The target was SdhE from Rhodobacterales, a small assembly factor that helps attach FAD to succinate dehydrogenase. The site lay across a basic loop, the helix that followed it and neighbouring helices, mixing charged and hydrophobic side chains.

Target sequence: MTELHEHRIKRLKMRSMRRGIKEMDLILQHFAERQLDGMDDAGLGQYDAMLNENDHDLYQWVTGQVAPPEPYAALIAAIRNDLPGHHV

Starting antibody Fv: VH: QVQLVQSGAEVKKPGSSVKVSCKASGGSIRLYATHWVRQAPGQGLEWMGEILPLLGYTDYNQRFKGRVTITADESTSTAYMELSSLRSEDTAVYYCARRLEDSSGDQLAIWGQGTLVTVSS VL: DIVMTQTPLSLSVTPGQPASISCRSSQSLRYNPNITDLHWYLQKPGQSPQLLIYEVSNRESGVPDRFSGSGSGTDFTLKISRVEAEDVGVYYCMQNVQAPYTFGQGTKLEIK

The two are predicted to dock like this:
Amino acid sequence: MTELHEHRIKRLKMRSMRRGIKEMDLILQHFAERQLDGMDDAGLGQYDAMLNENDHDLYQWVTGQVAPPEPYAALIAAIRNDLPGHHV
Amino acid sequence: QVQLVQSGAEVKKPGSSVKVSCKASGGSIRLYATHWVRQAPGQGLEWMGEILPLLGYTDYNQRFKGRVTITADESTSTAYMELSSLRSEDTAVYYCARRLEDSSGDQLAIWGQGTLVTVSS
Amino acid sequence: DIVMTQTPLSLSVTPGQPASISCRSSQSLRYNPNITDLHWYLQKPGQSPQLLIYEVSNRESGVPDRFSGSGSGTDFTLKISRVEAEDVGVYYCMQNVQAPYTFGQGTKLEIK
Repeated sequence: MTELHEHRIKRLKMRSMRRGIKEMDLILQHFAERQLDGMDDAGLGQYDAMLNENDHDLYQWVTGQVAPPEPYAALIAAIRNDLPGHHV
Repeated sequence: QVQLVQSGAEVKKPGSSVKVSCKASGGSIRLYATHWVRQAPGQGLEWMGEILPLLGYTDYNQRFKGRVTITADESTSTAYMELSSLRSEDTAVYYCARRLEDSSGDQLAIWGQGTLVTVSS
Repeated sequence: DIVMTQTPLSLSVTPGQPASISCRSSQSLRYNPNITDLHWYLQKPGQSPQLLIYEVSNRESGVPDRFSGSGSGTDFTLKISRVEAEDVGVYYCMQNVQAPYTFGQGTKLEIK
């Protein structure tokens, strides 16, 4: 019944890549490789749920074009804070 | 929707370099990958590479063996493609292209008008 | 590199007749369970390429419904149910499953 923590992380890393919009693939892959191993079960559950959302909507949220829905606000903020870079 | 407006035609000597610009009019260059595709006279289309400024990400077709450099200037919403060590075989029309901002996929729906680069001795 | 092979390379069609163009890839273009990254472009004489069909079978906005795409895996087809004079140009299939992204050699469609 309960998915092993290690298997869940591997599954979520796989779901974070090859999504269909290159920009989202790159953003989520970057976040997943750096952050998923350190997340607790509640956080992984929320990430799992977020991955069911439409990629266009996700991209607008992670880039700040549209405010994320309340269930994902903290998670989207974490993803934005993890974006690589030296860019504005 | 964004329009891609490219710099004008250029005539170059073998061994020199060319830098073609692609201005994204009416939108952001930072958030969307800009691709470069070329077409030699009477020939097909060849992907050269891409840049996504948001992530500092570039990817190049290794067929060019490091001769291509793609950059972006977010302050002017302009992407650049520089091809060095030019050969006569590099004579082509160079296009920039990208996806629509509201697209659910990566297909290249927006194309620049093309820039003819002629390499002749 | 994924090789994209189009057949025929040249096609001459009487107006009002159907046309069919095949594109075969050297490996599967399935990106994920829901997406196959095979696209079709038309380059009319003197113009930049224009997107016709994306992800195998979806018509881009403004593309007439006489254009349709089909296929899966490595075998794909673009069909024009009734060719019109404005359809003249070179048709390319393209994959963006894996870099370097690649195009077919092109199929030149002419009237008559």

The structures and binding effects described here, however plausible, were computed and never measured. Numbering runs sequentially along each chain. Binder residues are marked VH or VL, and unmarked residues belong to the target.

## Trial 1: VH R99Y

VH Arg99, in CDR-H3, lay against Ile21 and formed a salt bridge with Glu23. With tyrosine in its place, the complex was predicted to be far less stable than the starting one. The new side chain could not be placed reliably, but losing the charge pair was a likely cause.

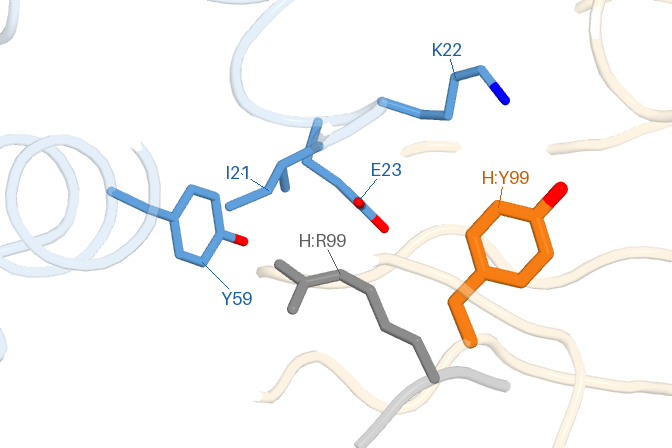
VH R99Y with target Ile21, Lys22, Glu23 and Tyr59, showing the old side chain in gray, the new in orange and the target's residues in blue. Here and below, any dashes link polar atoms that lie close in one sampled model; the discussion ignores those that don't recur across predictions.

## Trial 2: VH R99F

The same arginine became phenylalanine, an edit expected to weaken binding greatly. Its position was also uncertain. Presumably neither aromatic ring could replace a positive charge beside Glu23.

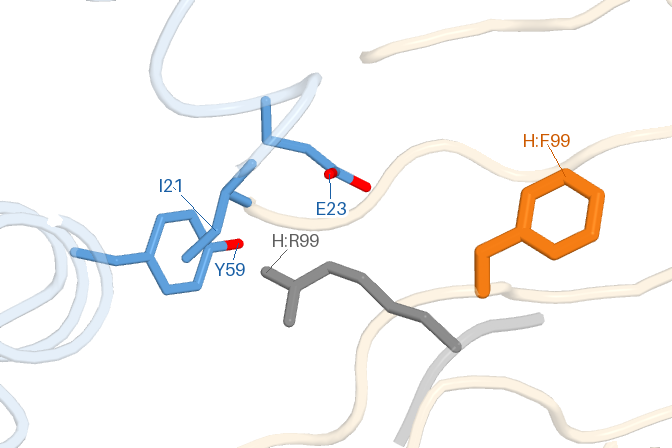
VH R99F with target Ile21, Glu23 and Tyr59.

## Trial 3: VH Y32R, VH G105A, VL N32S

VH Tyr32 rested on Tyr59, VH Gly105 grazed Gly20 and Ile21, and VL Asn32 hydrogen-bonded to the backbone of Arg18 and Arg19. The variant's predicted affinity decreased.

The arginine hydrogen-bonded to Tyr59 and Gln65, but the alanine made no lasting contact and the serine lost the backbone bonds. A looser hold on the basic loop may have outweighed the gains, though no edit was tested alone.

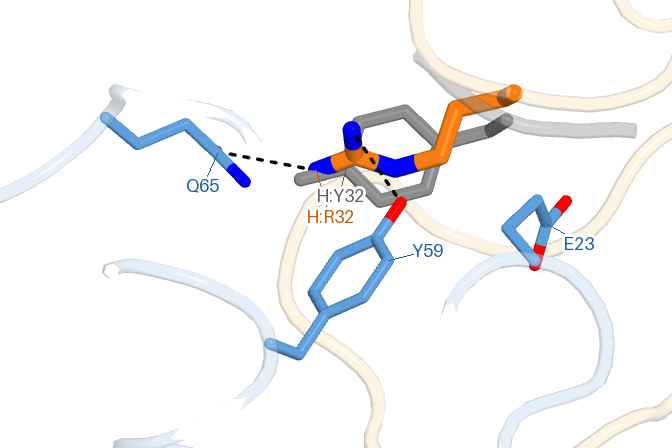
VH Y32R with target Glu23, Tyr59 and Gln65.

## Trial 4: VL V97A

VL Val97, in CDR-L3, only brushed Arg18. In silico, the alanine variant's affinity improved, and it became the working design.

Alanine touched Arg18 just as lightly. Elsewhere, hydrogen bonds formed from VH Glu101 to His56 and VH Ser104 to Asn54, while one from VL Tyr101 to Lys22 disappeared. The local contacts did not explain the gain.

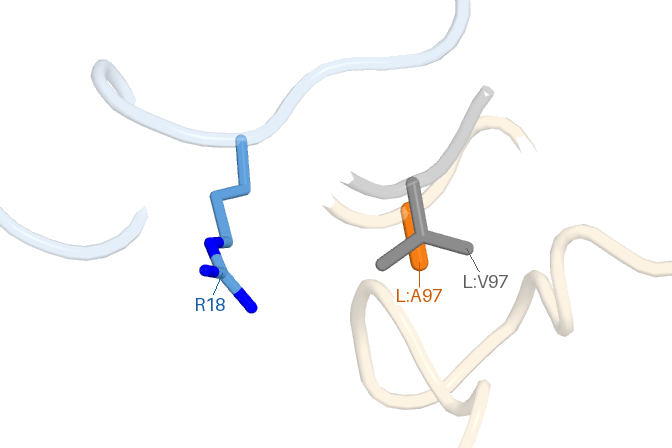
VL V97A with target Arg18.

## Trial 5: VH L31G, VH L100P, VL A97V

VH Leu31, in CDR-H1, touched Tyr59, Thr63 and Gln65, and its backbone hydrogen-bonded to Tyr59. VH Leu100 had no persistent contact, and VL A97V reversed the previous edit beside Arg18. Under these edits, computed affinity went up, and all three were carried forward.

Glycine kept the backbone bond, neighbouring VH Tyr32 engaged Gln65, and VH Ala33 settled against Glu23. The restored valine brushed Arg18. Proline stayed clear of the target but may have stiffened CDR-H3; the credit could not be assigned to one edit.

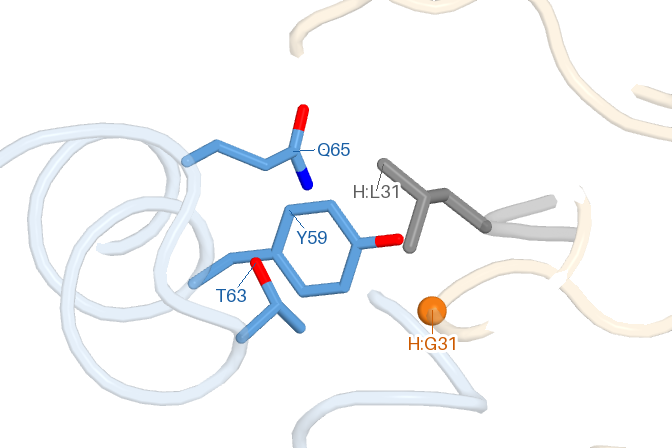
VH L31G with target Tyr59, Thr63 and Gln65.

## Trial 6: VH G56D

VH Gly56, in CDR-H2, had no regular partner. Aspartate yielded a binder predicted to grip about as firmly as the working design, and was not kept. It merely skimmed Pro84, suggesting a tolerant position at the rim.

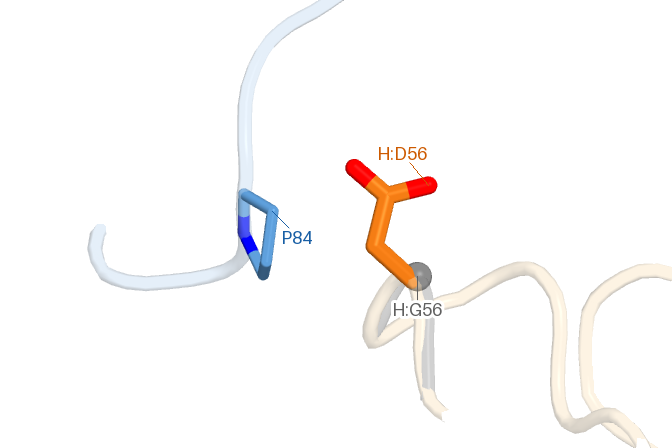
VH G56D with target Pro84.

## Trial 7: VH L52N, VL Y31T, VL I35V

VH Leu52 lay against Glu23 and Leu26. In CDR-L1, VL Tyr31 covered Arg18, Gly20 and Lys22 and hydrogen-bonded to Arg18 and Asp25, while VL Ile35 grazed Arg19 and Gly20. With all three edits, the modelled complex was far less stable.

Asparagine scarcely reached Glu23, and both VL positions lost contact. Removing the tyrosine's broad ring and hydroxyl was plausibly costly, although its effect was not isolated.

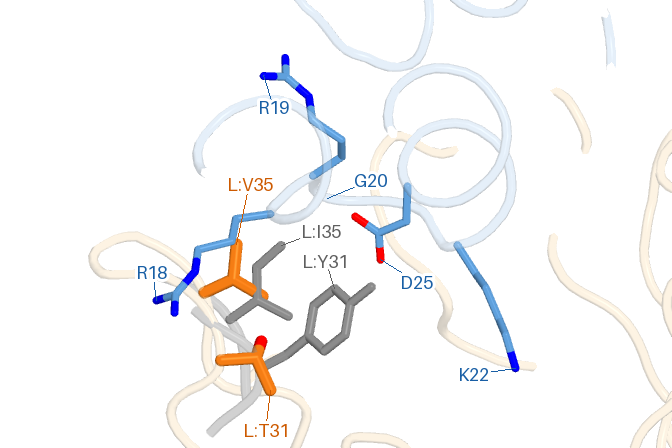
VL Y31T and VL I35V with target Arg18, Arg19, Gly20, Lys22 and Asp25.

## Trial 8: VH A33H

VH Ala33 sat against Glu23 and hydrogen-bonded to it through the backbone. Histidine was expected to weaken binding. It added a hydrogen bond to Glu23 and touched Lys22, but VH Tyr32 lost Gln65. The larger side chain probably disturbed the seating of CDR-H1.

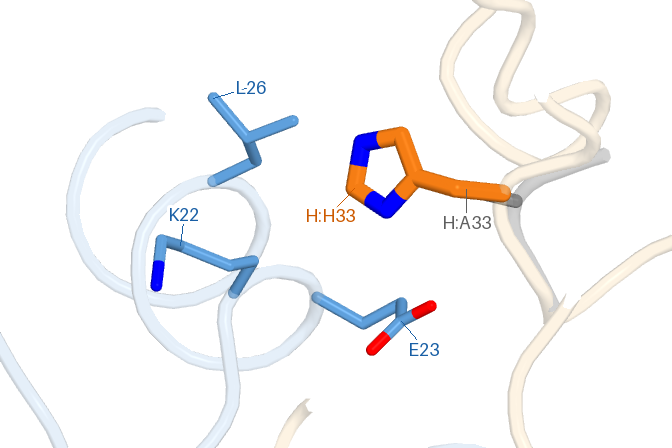
VH A33H with target Lys22, Glu23 and Leu26.

## Trial 9: VH R99V

In the working design, VH Arg99 pressed against Glu23. The valine variant's predicted affinity decreased sharply. Valine hardly reached the glutamate and, like both aromatic replacements, lacked the positive charge that apparently suited this spot.

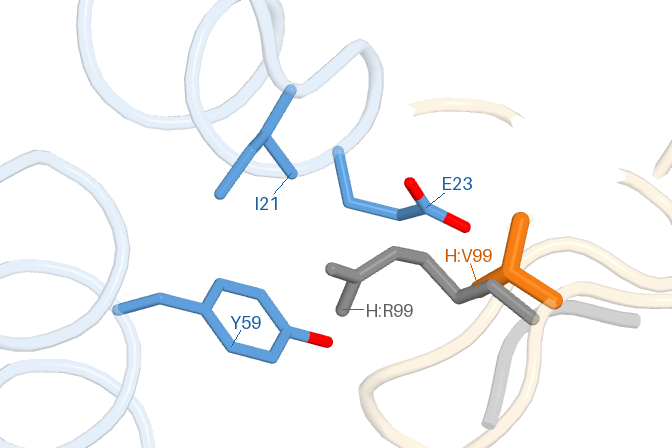
VH R99V with target Ile21, Glu23 and Tyr59.

## Trial 10: VH L55S

VH Leu55, in CDR-H2, nestled among Leu26, Ile27, His30 and Leu83. In silico, affinity with serine declined relative to the working design. Serine only brushed Leu83 and Pro84, and was probably too small and polar to cover this largely hydrophobic patch.

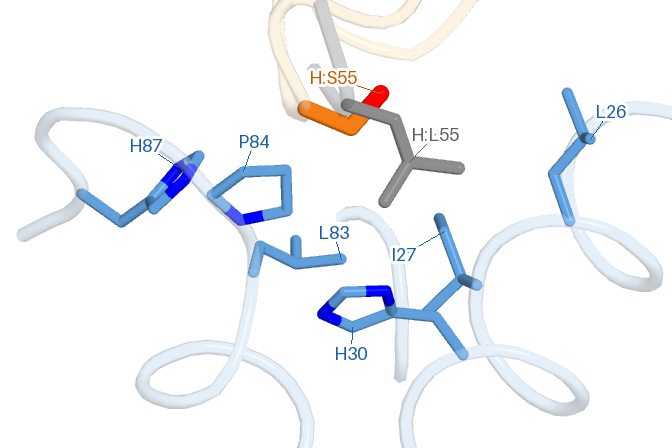
VH L55S with target Leu26, Ile27, His30, Leu83, Pro84 and His87.

## Trial 11: VH Y32F, VH L52I, VL R30F

VH Tyr32 touched Tyr59 and hydrogen-bonded to Gln65, VH Leu52 spanned Glu23 and Leu26, and VL Arg30 grazed Arg18. Under these edits, computed affinity went down steeply.

VH Phe32 retained only Tyr59 and VH Ile52 only Glu23, while VL Phe30 stayed peripheral. The missing hydroxyl and the altered branching could both have contributed.

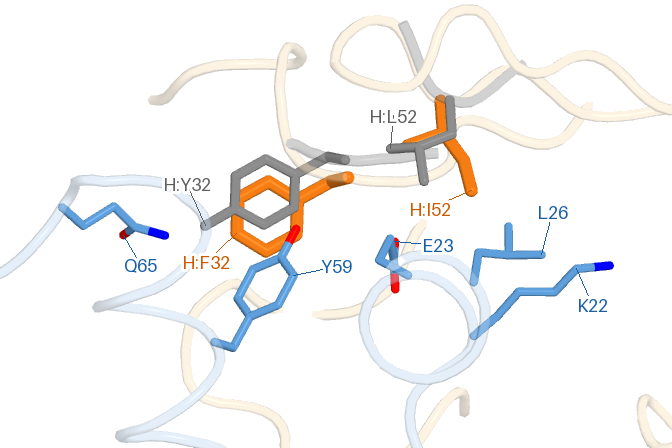
VH Y32F and VH L52I with target Lys22, Glu23, Leu26, Tyr59 and Gln65.

## Trial 12: VH Q107E

VH Gln107, in CDR-H3, made no sustained contact. Glutamate yielded a binder predicted to grip more firmly, and it entered the working design.

The new side chain lay against Lys22, while VH Asp106 gave up its contacts there, including a salt bridge. Attraction to the lysine may have helped, though this exchange did not fully explain the gain.

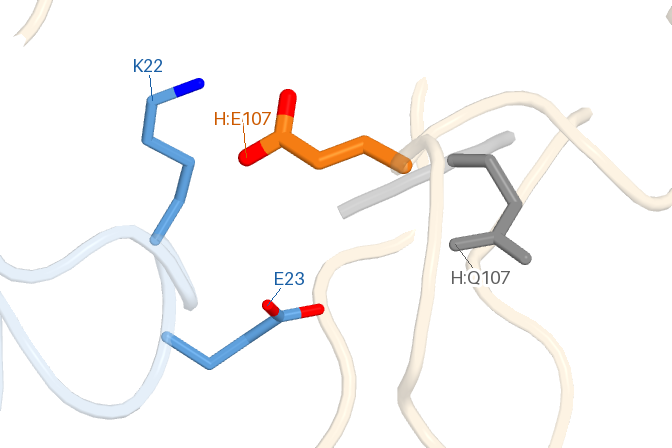
VH Q107E with target Lys22 and Glu23.

## Trial 13: VH L52R

VH Leu52 still rested on Glu23 and Leu26. With arginine there, the complex was predicted to be far less stable.

Arginine kept Leu26 and formed a salt bridge with Glu23, yet VH Tyr32, VH Ala33 and VH Leu54 each lost some packing. Together with the earlier combined edits, this suggested a space fitted to leucine's shape.

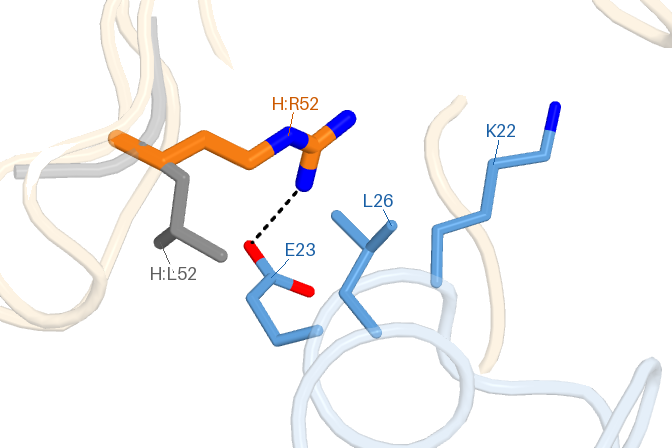
VH L52R with target Lys22, Glu23 and Leu26.

## Trial 14: VH Y57F

VH Tyr57, in CDR-H2, leaned on Leu26. Phenylalanine was expected to leave binding about unchanged, and was not adopted. The ring kept the same contact, so the hydroxyl seemed dispensable.

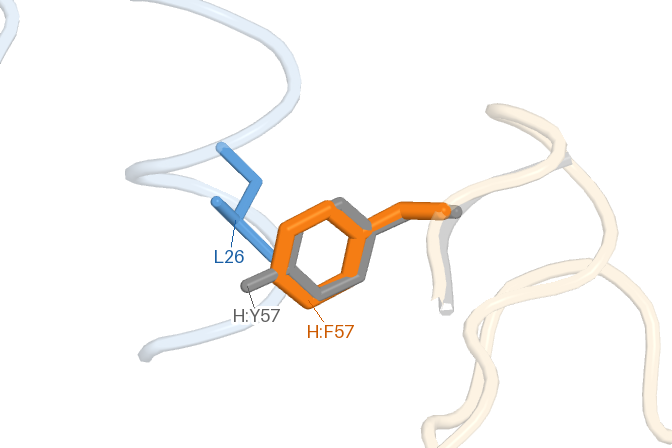
VH Y57F with target Leu26.

## Trial 15: VH A33D

VH Ala33 met Glu23 through close packing and a backbone hydrogen bond. The aspartate variant's predicted affinity decreased greatly. Both contacts survived, but VH Tyr32 lost Gln65, as it had with histidine. Extra bulk was again a likely cause, perhaps compounded by repulsion from Glu23.

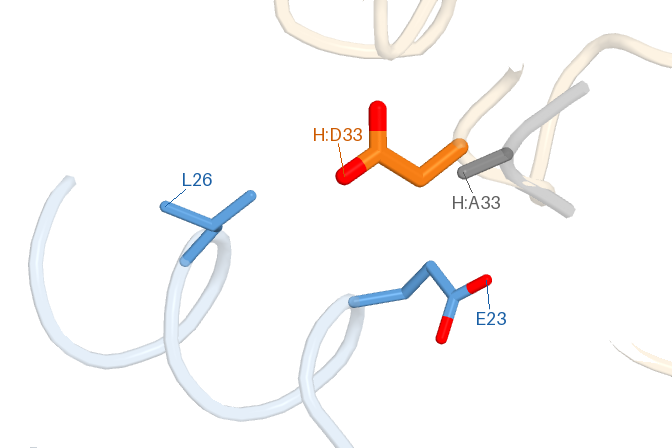
VH A33D with target Glu23 and Leu26.

## The resulting design

The best design carried VH L31G, VH L100P and VH Q107E, with VL back at its starting sequence. It was predicted to bind far better than the start.

Final sequences: VH: QVQLVQSGAEVKKPGSSVKVSCKASGGSIRGYATHWVRQAPGQGLEWMGEILPLLGYTDYNQRFKGRVTITADESTSTAYMELSSLRSEDTAVYYCARRPEDSSGDELAIWGQGTLVTVSS VL: DIVMTQTPLSLSVTPGQPASISCRSSQSLRYNPNITDLHWYLQKPGQSPQLLIYEVSNRESGVPDRFSGSGSGTDFTLKISRVEAEDVGVYYCMQNVQAPYTFGQGTKLEIK

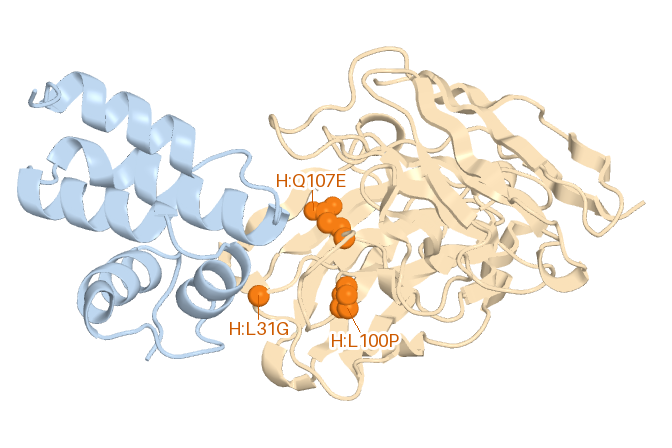
The final complex, with the target pale blue, the binder pale orange and the side chains changed from the start as orange spheres.

The predictions favored a close fit around Glu23, with arginine at VH 99, a small alanine at VH 33 and leucine at VH 52. Leucines at VH 54 and VH 55 covered the hydrophobic patch around Ile27 and Leu83, and either tyrosine or phenylalanine served at VH 57. The backbone of VH Gly31 and the side chain of VH Tyr32 held Tyr59, the latter also reaching Gln65. VL Tyr31 and VL Asn32 supplied hydrogen bonds to the basic loop, while the acidic VH Glu107 and VL Asp37 met Lys22.

The predictions disfavored uncharged replacements at VH 99, a small polar residue at VH 55, and bulk or negative charge at VH 33. Even a new hydrogen bond or salt bridge to Glu23 was a poor trade when neighbouring contacts were lost.